# Varying a minibinder against DprA

The surface that this binder covered on DprA, a bacterial DNA-processing protein, was a patchwork of helices, loops and a little strand. It offered aromatic side chains, charged groups and exposed backbone.

Target sequence: MNWRDLKENEEFPSFSIPETIGALNEYEKKHAPPKAYYSGNLDLLRRGGRVSVVGSRKPTSNGVKRAIIVSRRLVENGITVVSGLAEGIDTVAHQTALNYNGRTIAVLGTPLNKPYPKSNQELFERLADNQLVISQFPSYTPFQPKNFPIRNRTMALISHATIVIEASEKSGTVHQGWEALRLGRPLYLLENLVRERKLSWAEEMMKYGAQLLTQDNFDDLFYTIPSGIINDECYSDFAA

Starting minibinder, 76 residues: DMELLFQMMKRFLQSKLIRLKRRLRPEELEEFERRAGQQRNFEQLFRFIREFLIGHGLDDVFQIFENWKEFMKPFE

Computed backbone of the complex, before any changes:
């Protein structure tokens, strides 16, 4: 489906989250949105490893560098980069995946006909054309800040692991981190969040099995998630 | 219910295998995975994890499972 061909009152095509991403346990079913809307290549949700890269909307220069390094390493290992199309770390993660010819999925907290923020309109269009954008919110949904935490739960649900690059004490990213832990999925915190920033939520999450992500242990992440690499021919078919 | 909690613990355990891979010899990790897979319910699996991890000096890793169990109490 090409989002450019939709008429003003036409809804984006929908899909079933439980049927698309595989078997969910009863907790996941209770908290999963039953369907979502999309533009792009839905196969990014059907096959392969998916890792969320999330963090601050106003990162430091070091946060940006770290997001590039992490996102590039994921791409080089055939992993789809998931993020929320927000300013900051999310934007860097998506852009890095594109720059290195990788795969990326944006999960929006607004309907697909009202991508947010406005500054990411061009990024949204690139992802909607050649990658995947999804939203659990139908087009008639008004802008509601409370929908971004709801979106973060969906992002944790569709991701095999979650990496937090940089965040503040009161970051909304904290909600996604706790959801990943509840789901029994790996949660990685860049070591500076614990050792340098000493954020209280990061220290608490370590007690529940969050792990520090370092250069030395990055490859451990691939131990527990599917590598799911579709060869270059499959990529070419998607581009056609 | 306890069957759902069992399913969630198995997923939680899978997410922590990386810690065990760093601390156990490959044959010990293989034994852990095999025996964990033989457990039929939450109580059996939790008891096995406790006994195995403590018996290998991995009390700090077991504490993470204990914390998770407390974290999940309101769910049941």
């Amino acid at each position: 489906m090409n989002w450019r061909d939709l008429k003003e009152n036409e809804e984006f095509p929908s899909f079933s989250i439980p049927e698309t991403i595989g078997a969910l346990n009863e907790y996941e079913k209770k908290h999963a949105p039953p369907k979502a809307y999309y533009s792009g290549n839905l196969d990014l949700l059907r096959r392969g490893g998916r890792v969320s890269v999330v963090g601050s909307r106003k990162p430091t220069s070091n946060g940006v560098k770290r997001a590039i390094i992490v996102s590039r390493r994921l791409v080089e290992n055939g992993i789809t980069v998931v993020s929320g199309l927000a300013e900051g770390i999310d934007t860097v993660a998506h852009q890095t995946a594109l720059n290195y010819n990788g795969r990326t999925i944006a999960v929006l907290g607004t309907p697909l006909n009202k991508p947010y923020p406005k500054s990411n309109q061009e990024l949204f269009e690139r992802l909607a054309d050649n990658q995947l954008v999804i939203s659990q919110f139908p087009s008639y949904t008004p802008f509601q800040p409370k929908n971004f935490p709801i979106r973060n739960r969906t992002m944790a649900l569709i991701s095999h692991a979650t990496i937090v690059i940089e965040a503040s004490e009161k970051s909304g990213t904290v909600h996604q981190g706790w959801e990943a832990l509840r789901l029994g999925r790996p949660l990685y915190l860049l070591e500076n969040l614990v050792r340098e920033r000493k954020l209280s939520w990061a220290e608490e999450m370590m007690k529940y099995g969050a792990q520090l992500l370092t250069q030395d242990n990055f490859d451990d992440l691939f131990y527990t998630i599917p590598s799911g690499i579709i060869n270059d021919e499959c990529y070419s078919d998607f581009a056609a | 219910d306890m069957e759902l909690l069992f399913q969630m613990m198995k997923r939680f355990l899978q997410s922590k295998l990386i810690r065990l891979k760093r601390r156990l010899r490959p044959e010990e990790l293989e034994e852990f995975e095999r025996r964990a897979g033989q457990q039929r319910n939450f109580e059996q699996l939790f008891r096995f994890i406790r006994e195995f991890l403590i018996g290998h000096g991995l009390d700090d890793v077991f504490q993470i499972f204990e914390n998770w169990k407390e974290f999940m109490k309101p769910f049941e």

All structures and binding outcomes here were computed, and none was measured. Each step changed the working design, the best binder up to that point, and was judged against it.

## Step 1: Q7Y and M8W

The predicted verdict on Q7Y with M8W was an impaired binder. Both changes put large aromatic side chains on binder helix 1. Neither the start nor this variant could be placed reliably on DprA, so contacts could not explain the result. Both changes were dropped.

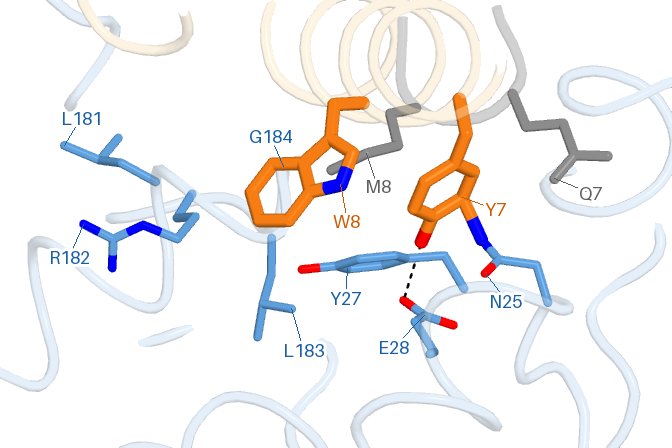
Q7Y and M8W near target Y27, L183 and G184, with old side chains gray, new ones orange and target residues blue. These views use one predicted model apiece and draw its polar contacts as dashes; the text goes by what most predictions agree on, which may be fewer bonds.

## Step 2: M8R and F12I

The computed effect of M8R with F12I on binding was unfavorable. Helix 1 gained a positive charge and lost an aromatic ring, but the binder's placement remained too uncertain to suggest a cause. The start stayed the working design.

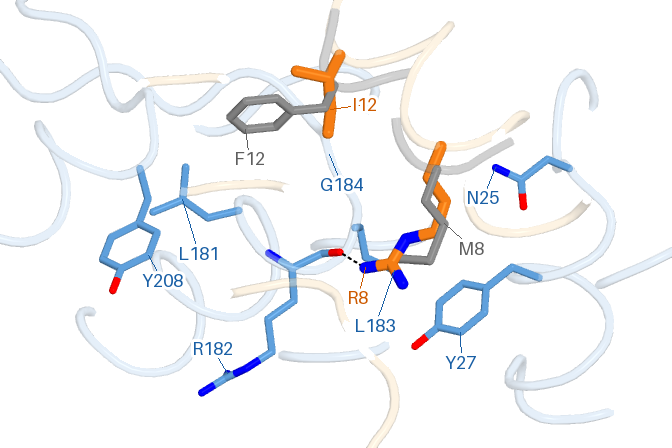
M8R and F12I, shown with target Y27, L183, G184 and Y208.

## Step 3: N67L and F71H

N67L with F71H was expected to leave the binder less able to bind DprA. On helix 4, an amide became hydrophobic and a phenyl ring gave way to a more polar imidazole. Again there was no dependable arrangement to interpret, and neither change was kept.

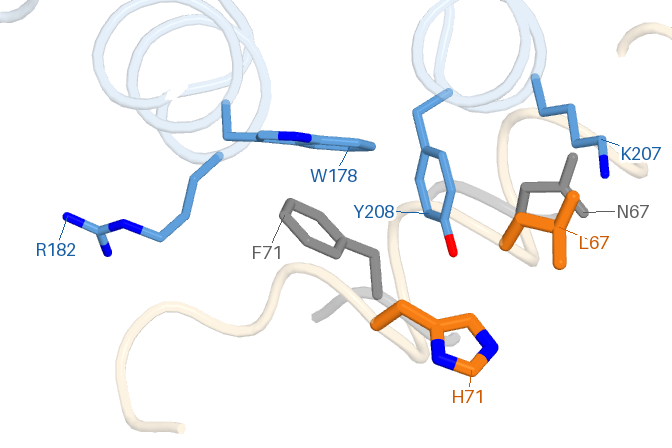
N67L and F71H, shown with target W178, R182, K207 and Y208.

## Step 4: F71M

The predicted binding call for F71M was a large gain. The binder now took a well-defined position, with M71 on helix 4 nestled against target W178, L181, R182 and Y208. Methionine is hydrophobic but flexible, so it may have fitted this patch better than a rigid ring. F71M entered the working design.

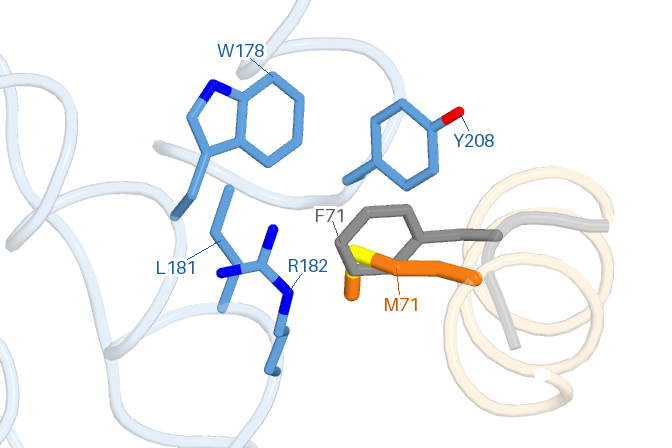
F71M among target W178, L181, R182 and Y208.

## Step 5: R11V

The modelled consequence of R11V was weakened binding. On helix 1, R11 had formed a salt bridge with target E28, hydrogen-bonded to the backbone of A23 and rested on G184. Valine only grazed target L183 and G184, and binder M8, Q14 and M72 also lost contacts. Arginine's polar links apparently outweighed its closeness to the positively charged target R185, and it stayed.

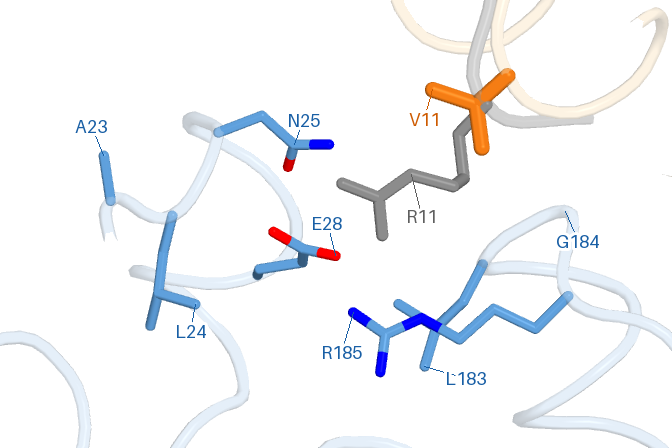
R11V beside target A23, E28, L183, G184 and R185.

## Step 6: L13F and F75Y

For L13F with F75Y, the computed verdict was an impaired binder. Position 13 on helix 1 still met target F238, and position 75 on helix 4 still met target Y27. Binder R19 gained contact with target G209, but binder L17 lost F238. The larger F13 may have crowded its neighbor, although the paired changes could not be separated. Both were dropped.

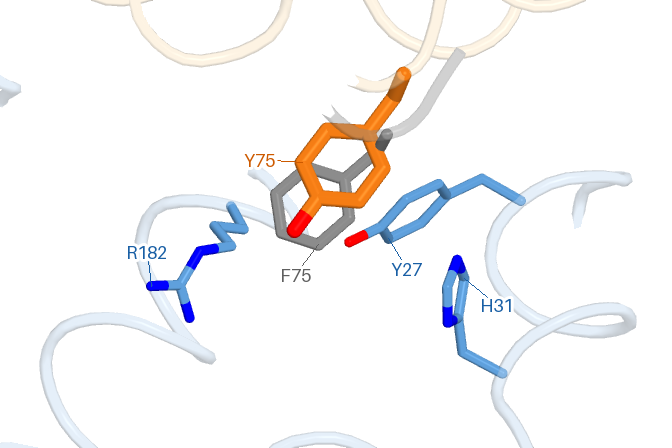
F75Y beside target Y27, H31 and R182.

## Step 7: A36W

The predicted effect of A36W was strongly unfavorable. A36 on helix 2 had sat against target F238, whereas tryptophan found no lasting partner. The binder shifted, gaining contacts with target G184 and D220 while its L4, M8 and L13 lost target E26, Y27 and F238, respectively. There was probably too little room for an indole ring, and alanine was retained.

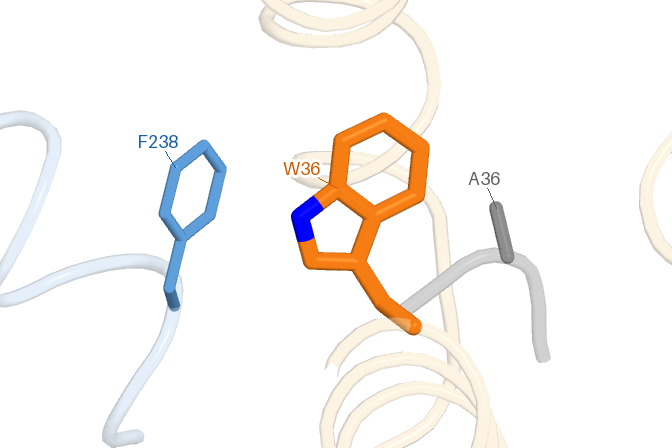
A36W beside target F238.

## Step 8: W68D

W68D was predicted to leave the binder far less able to bind. W68 on helix 4 had hydrogen-bonded to the backbone of target L181, and without it the binder could no longer be positioned with confidence. Aspartate lacks both the indole's hydrogen-bond donor and its hydrophobic bulk, and either might have mattered. W68 stayed.

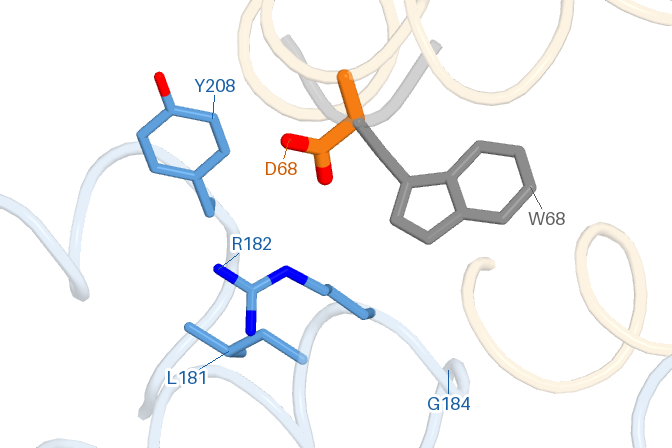
W68D laid onto the earlier design's pose, with target L181, R182, G184 and Y208.

## Step 9: L17W

The computed binding call for L17W was a large loss. Both side chains reached target F238 from helix 1. Binder Q14 traded F238 for a hydrogen bond to the backbone of target A239, and binder S15 gained target R185, while binder K21 and M72 lost target Y223 and Y27. The extra bulk seemed to disturb the surrounding fit, and leucine was kept.

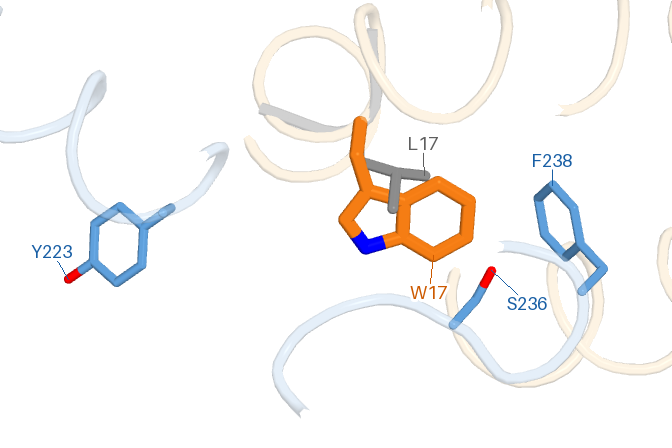
L17W near target Y223, S236 and F238.

## Step 10: I18A and E33K

The predicted consequence of I18A with E33K was greatly strengthened binding. On helix 1, I18 had touched target D220, Y223 and T224, while alanine kept only D220. Binder R22 now hydrogen-bonded to the backbone of target D216 and lay against N217. On helix 2, K33 leaned on target F238, which glutamate had only brushed.

A smaller residue 18 may have let helix 1 settle closer, and lysine may have suited this acidic region better. Neither change was tested alone, and both were carried forward.

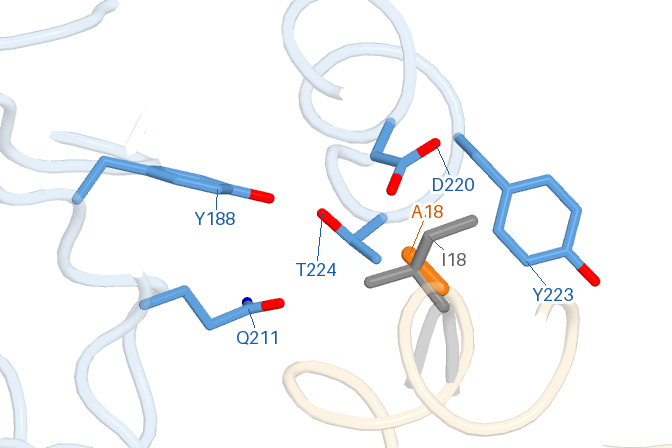
I18A near target Y188, Q211, D220, Y223 and T224.

## Step 11: K16Q

The modelled verdict on K16Q was an improved binder. Glutamine kept lysine's contact with target G209 and added a hydrogen bond to its backbone. Nearby on helix 1, F12 reached G209 and S15 gained a backbone hydrogen bond with target Q211, although binder I64 lost G209. A neutral amide appeared to suit this exposed backbone, and K16Q joined the working design.

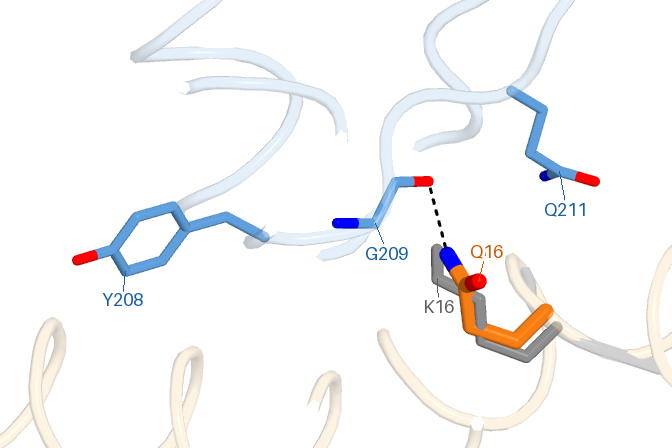
K16Q beside target Y208, G209 and Q211.

## Step 12: L13A and E76V

The computed effect of L13A with E76V was favorable. Alanine on helix 1 still touched target F238, while binder Q14 gained a hydrogen bond to the backbone of target S236 and binder R19 a backbone hydrogen bond with target Q211. Position 76, at the binder's tail, had no consistent target contact before or after. Trimming residue 13 plausibly allowed a closer fit, but E76V could have contributed too. Both were kept.

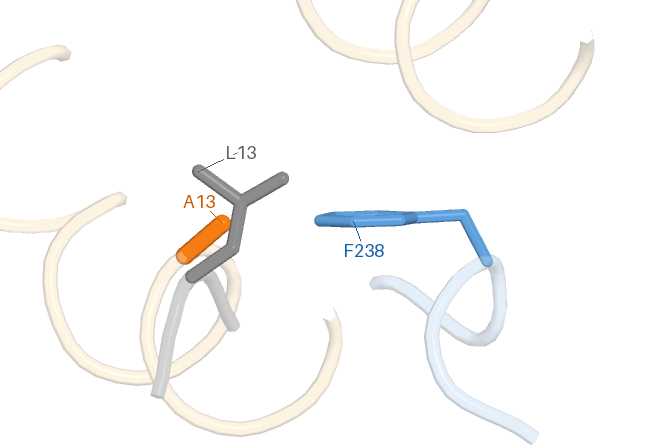
L13A beside target F238.

## Step 13: F12N and A18E

F12N with A18E was expected to leave the binder much less able to bind. On helix 1, N12 kept target G184 but lost the ring's contacts with Y208 and G209. E18 hydrogen-bonded to target Y188 and Q211, yet brought its negative charge close to D220. Binder Q16 also lost its hold on G209, and R19 its backbone bond with Q211. Lost packing, charge repulsion or both could have been responsible, and the pair was dropped.

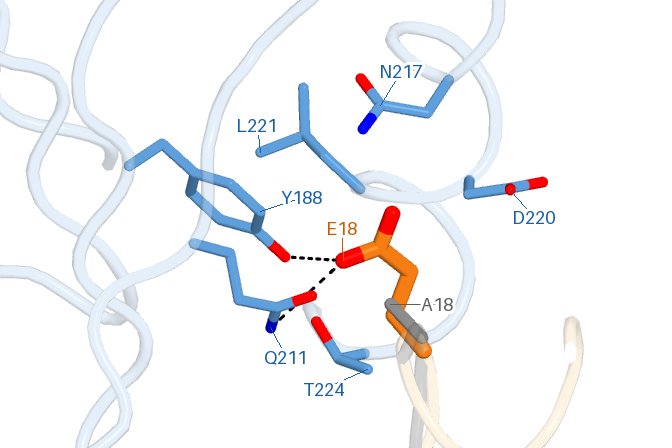
A18E near target Y188, Q211, N217 and D220.

## Step 14: S15F and G37V

The predicted binding call for S15F with G37V was a loss. On helix 1, F15 spread beyond target R185 and P186 onto L187, Y188, G209 and Q211, and V37 on helix 2 pressed more fully against target F238. However, binder positions 15 and 19 lost their backbone hydrogen bonds with Q211, and binder Q16 and L29 lost packing. The broader contact apparently did not compensate, and neither change was kept.

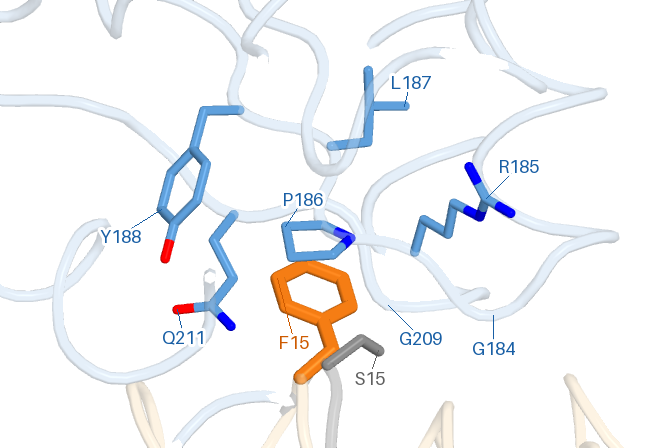
S15F among target R185, P186, L187, Y188, G209 and Q211.

## Step 15: S15T and L17Y

The modelled consequence of S15T with L17Y, both on helix 1, was weakened binding. Threonine preserved serine's contacts, whereas tyrosine kept target Y223 but lost F238. Binder K10, R19 and A36 also lost links to target A239, G209 and F238, respectively. As with L17W, a bulky ring may have fitted poorly, though S15T could not be ruled out. Both were dropped.

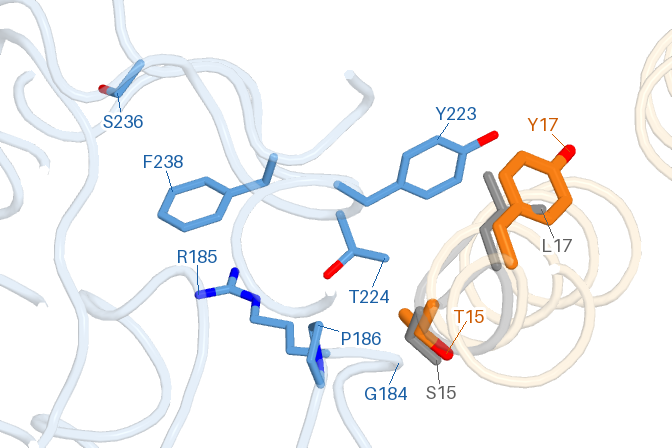
S15T and L17Y, shown with target R185, P186, Y223 and F238.

## What DprA wants from a binder

The best design came from step 12 and carried L13A, K16Q, I18A, E33K, F71M and E76V. It was predicted to bind far better than the start, with a confidently modelled interface.

Final sequence: DMELLFQMMKRFAQSQLARLKRRLRPEELEEFKRRAGQQRNFEQLFRFIREFLIGHGLDDVFQIFENWKEMMKPFV

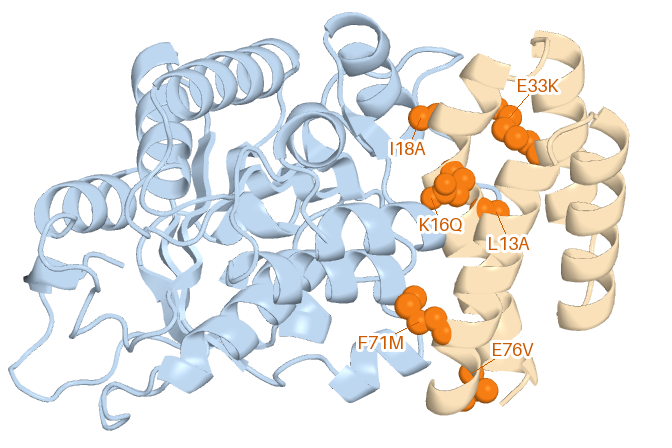
The final complex, with the target pale blue, the binder pale orange and side chains that differ from the start as orange spheres.

On binder helix 4, the predictions favored flexible, hydrophobic M71 against target W178, L181, R182 and Y208, with W68 bonded to the target backbone. On helix 1, they favored R11 paired with target E28 and a neutral amide at position 16 facing target G209. Paired changes also suggested keeping aromatic F12 against target Y208 and a small S15 beside target Q211.

Around target F238, Y223 and D220, the predictions favored modest bulk: alanine at binder position 36, leucine at 17 and, on paired evidence, alanines at 13 and 18 with lysine at 33. They argued against large rings near F238, an acidic side chain beside D220, and extra packing gained at the expense of backbone hydrogen bonds.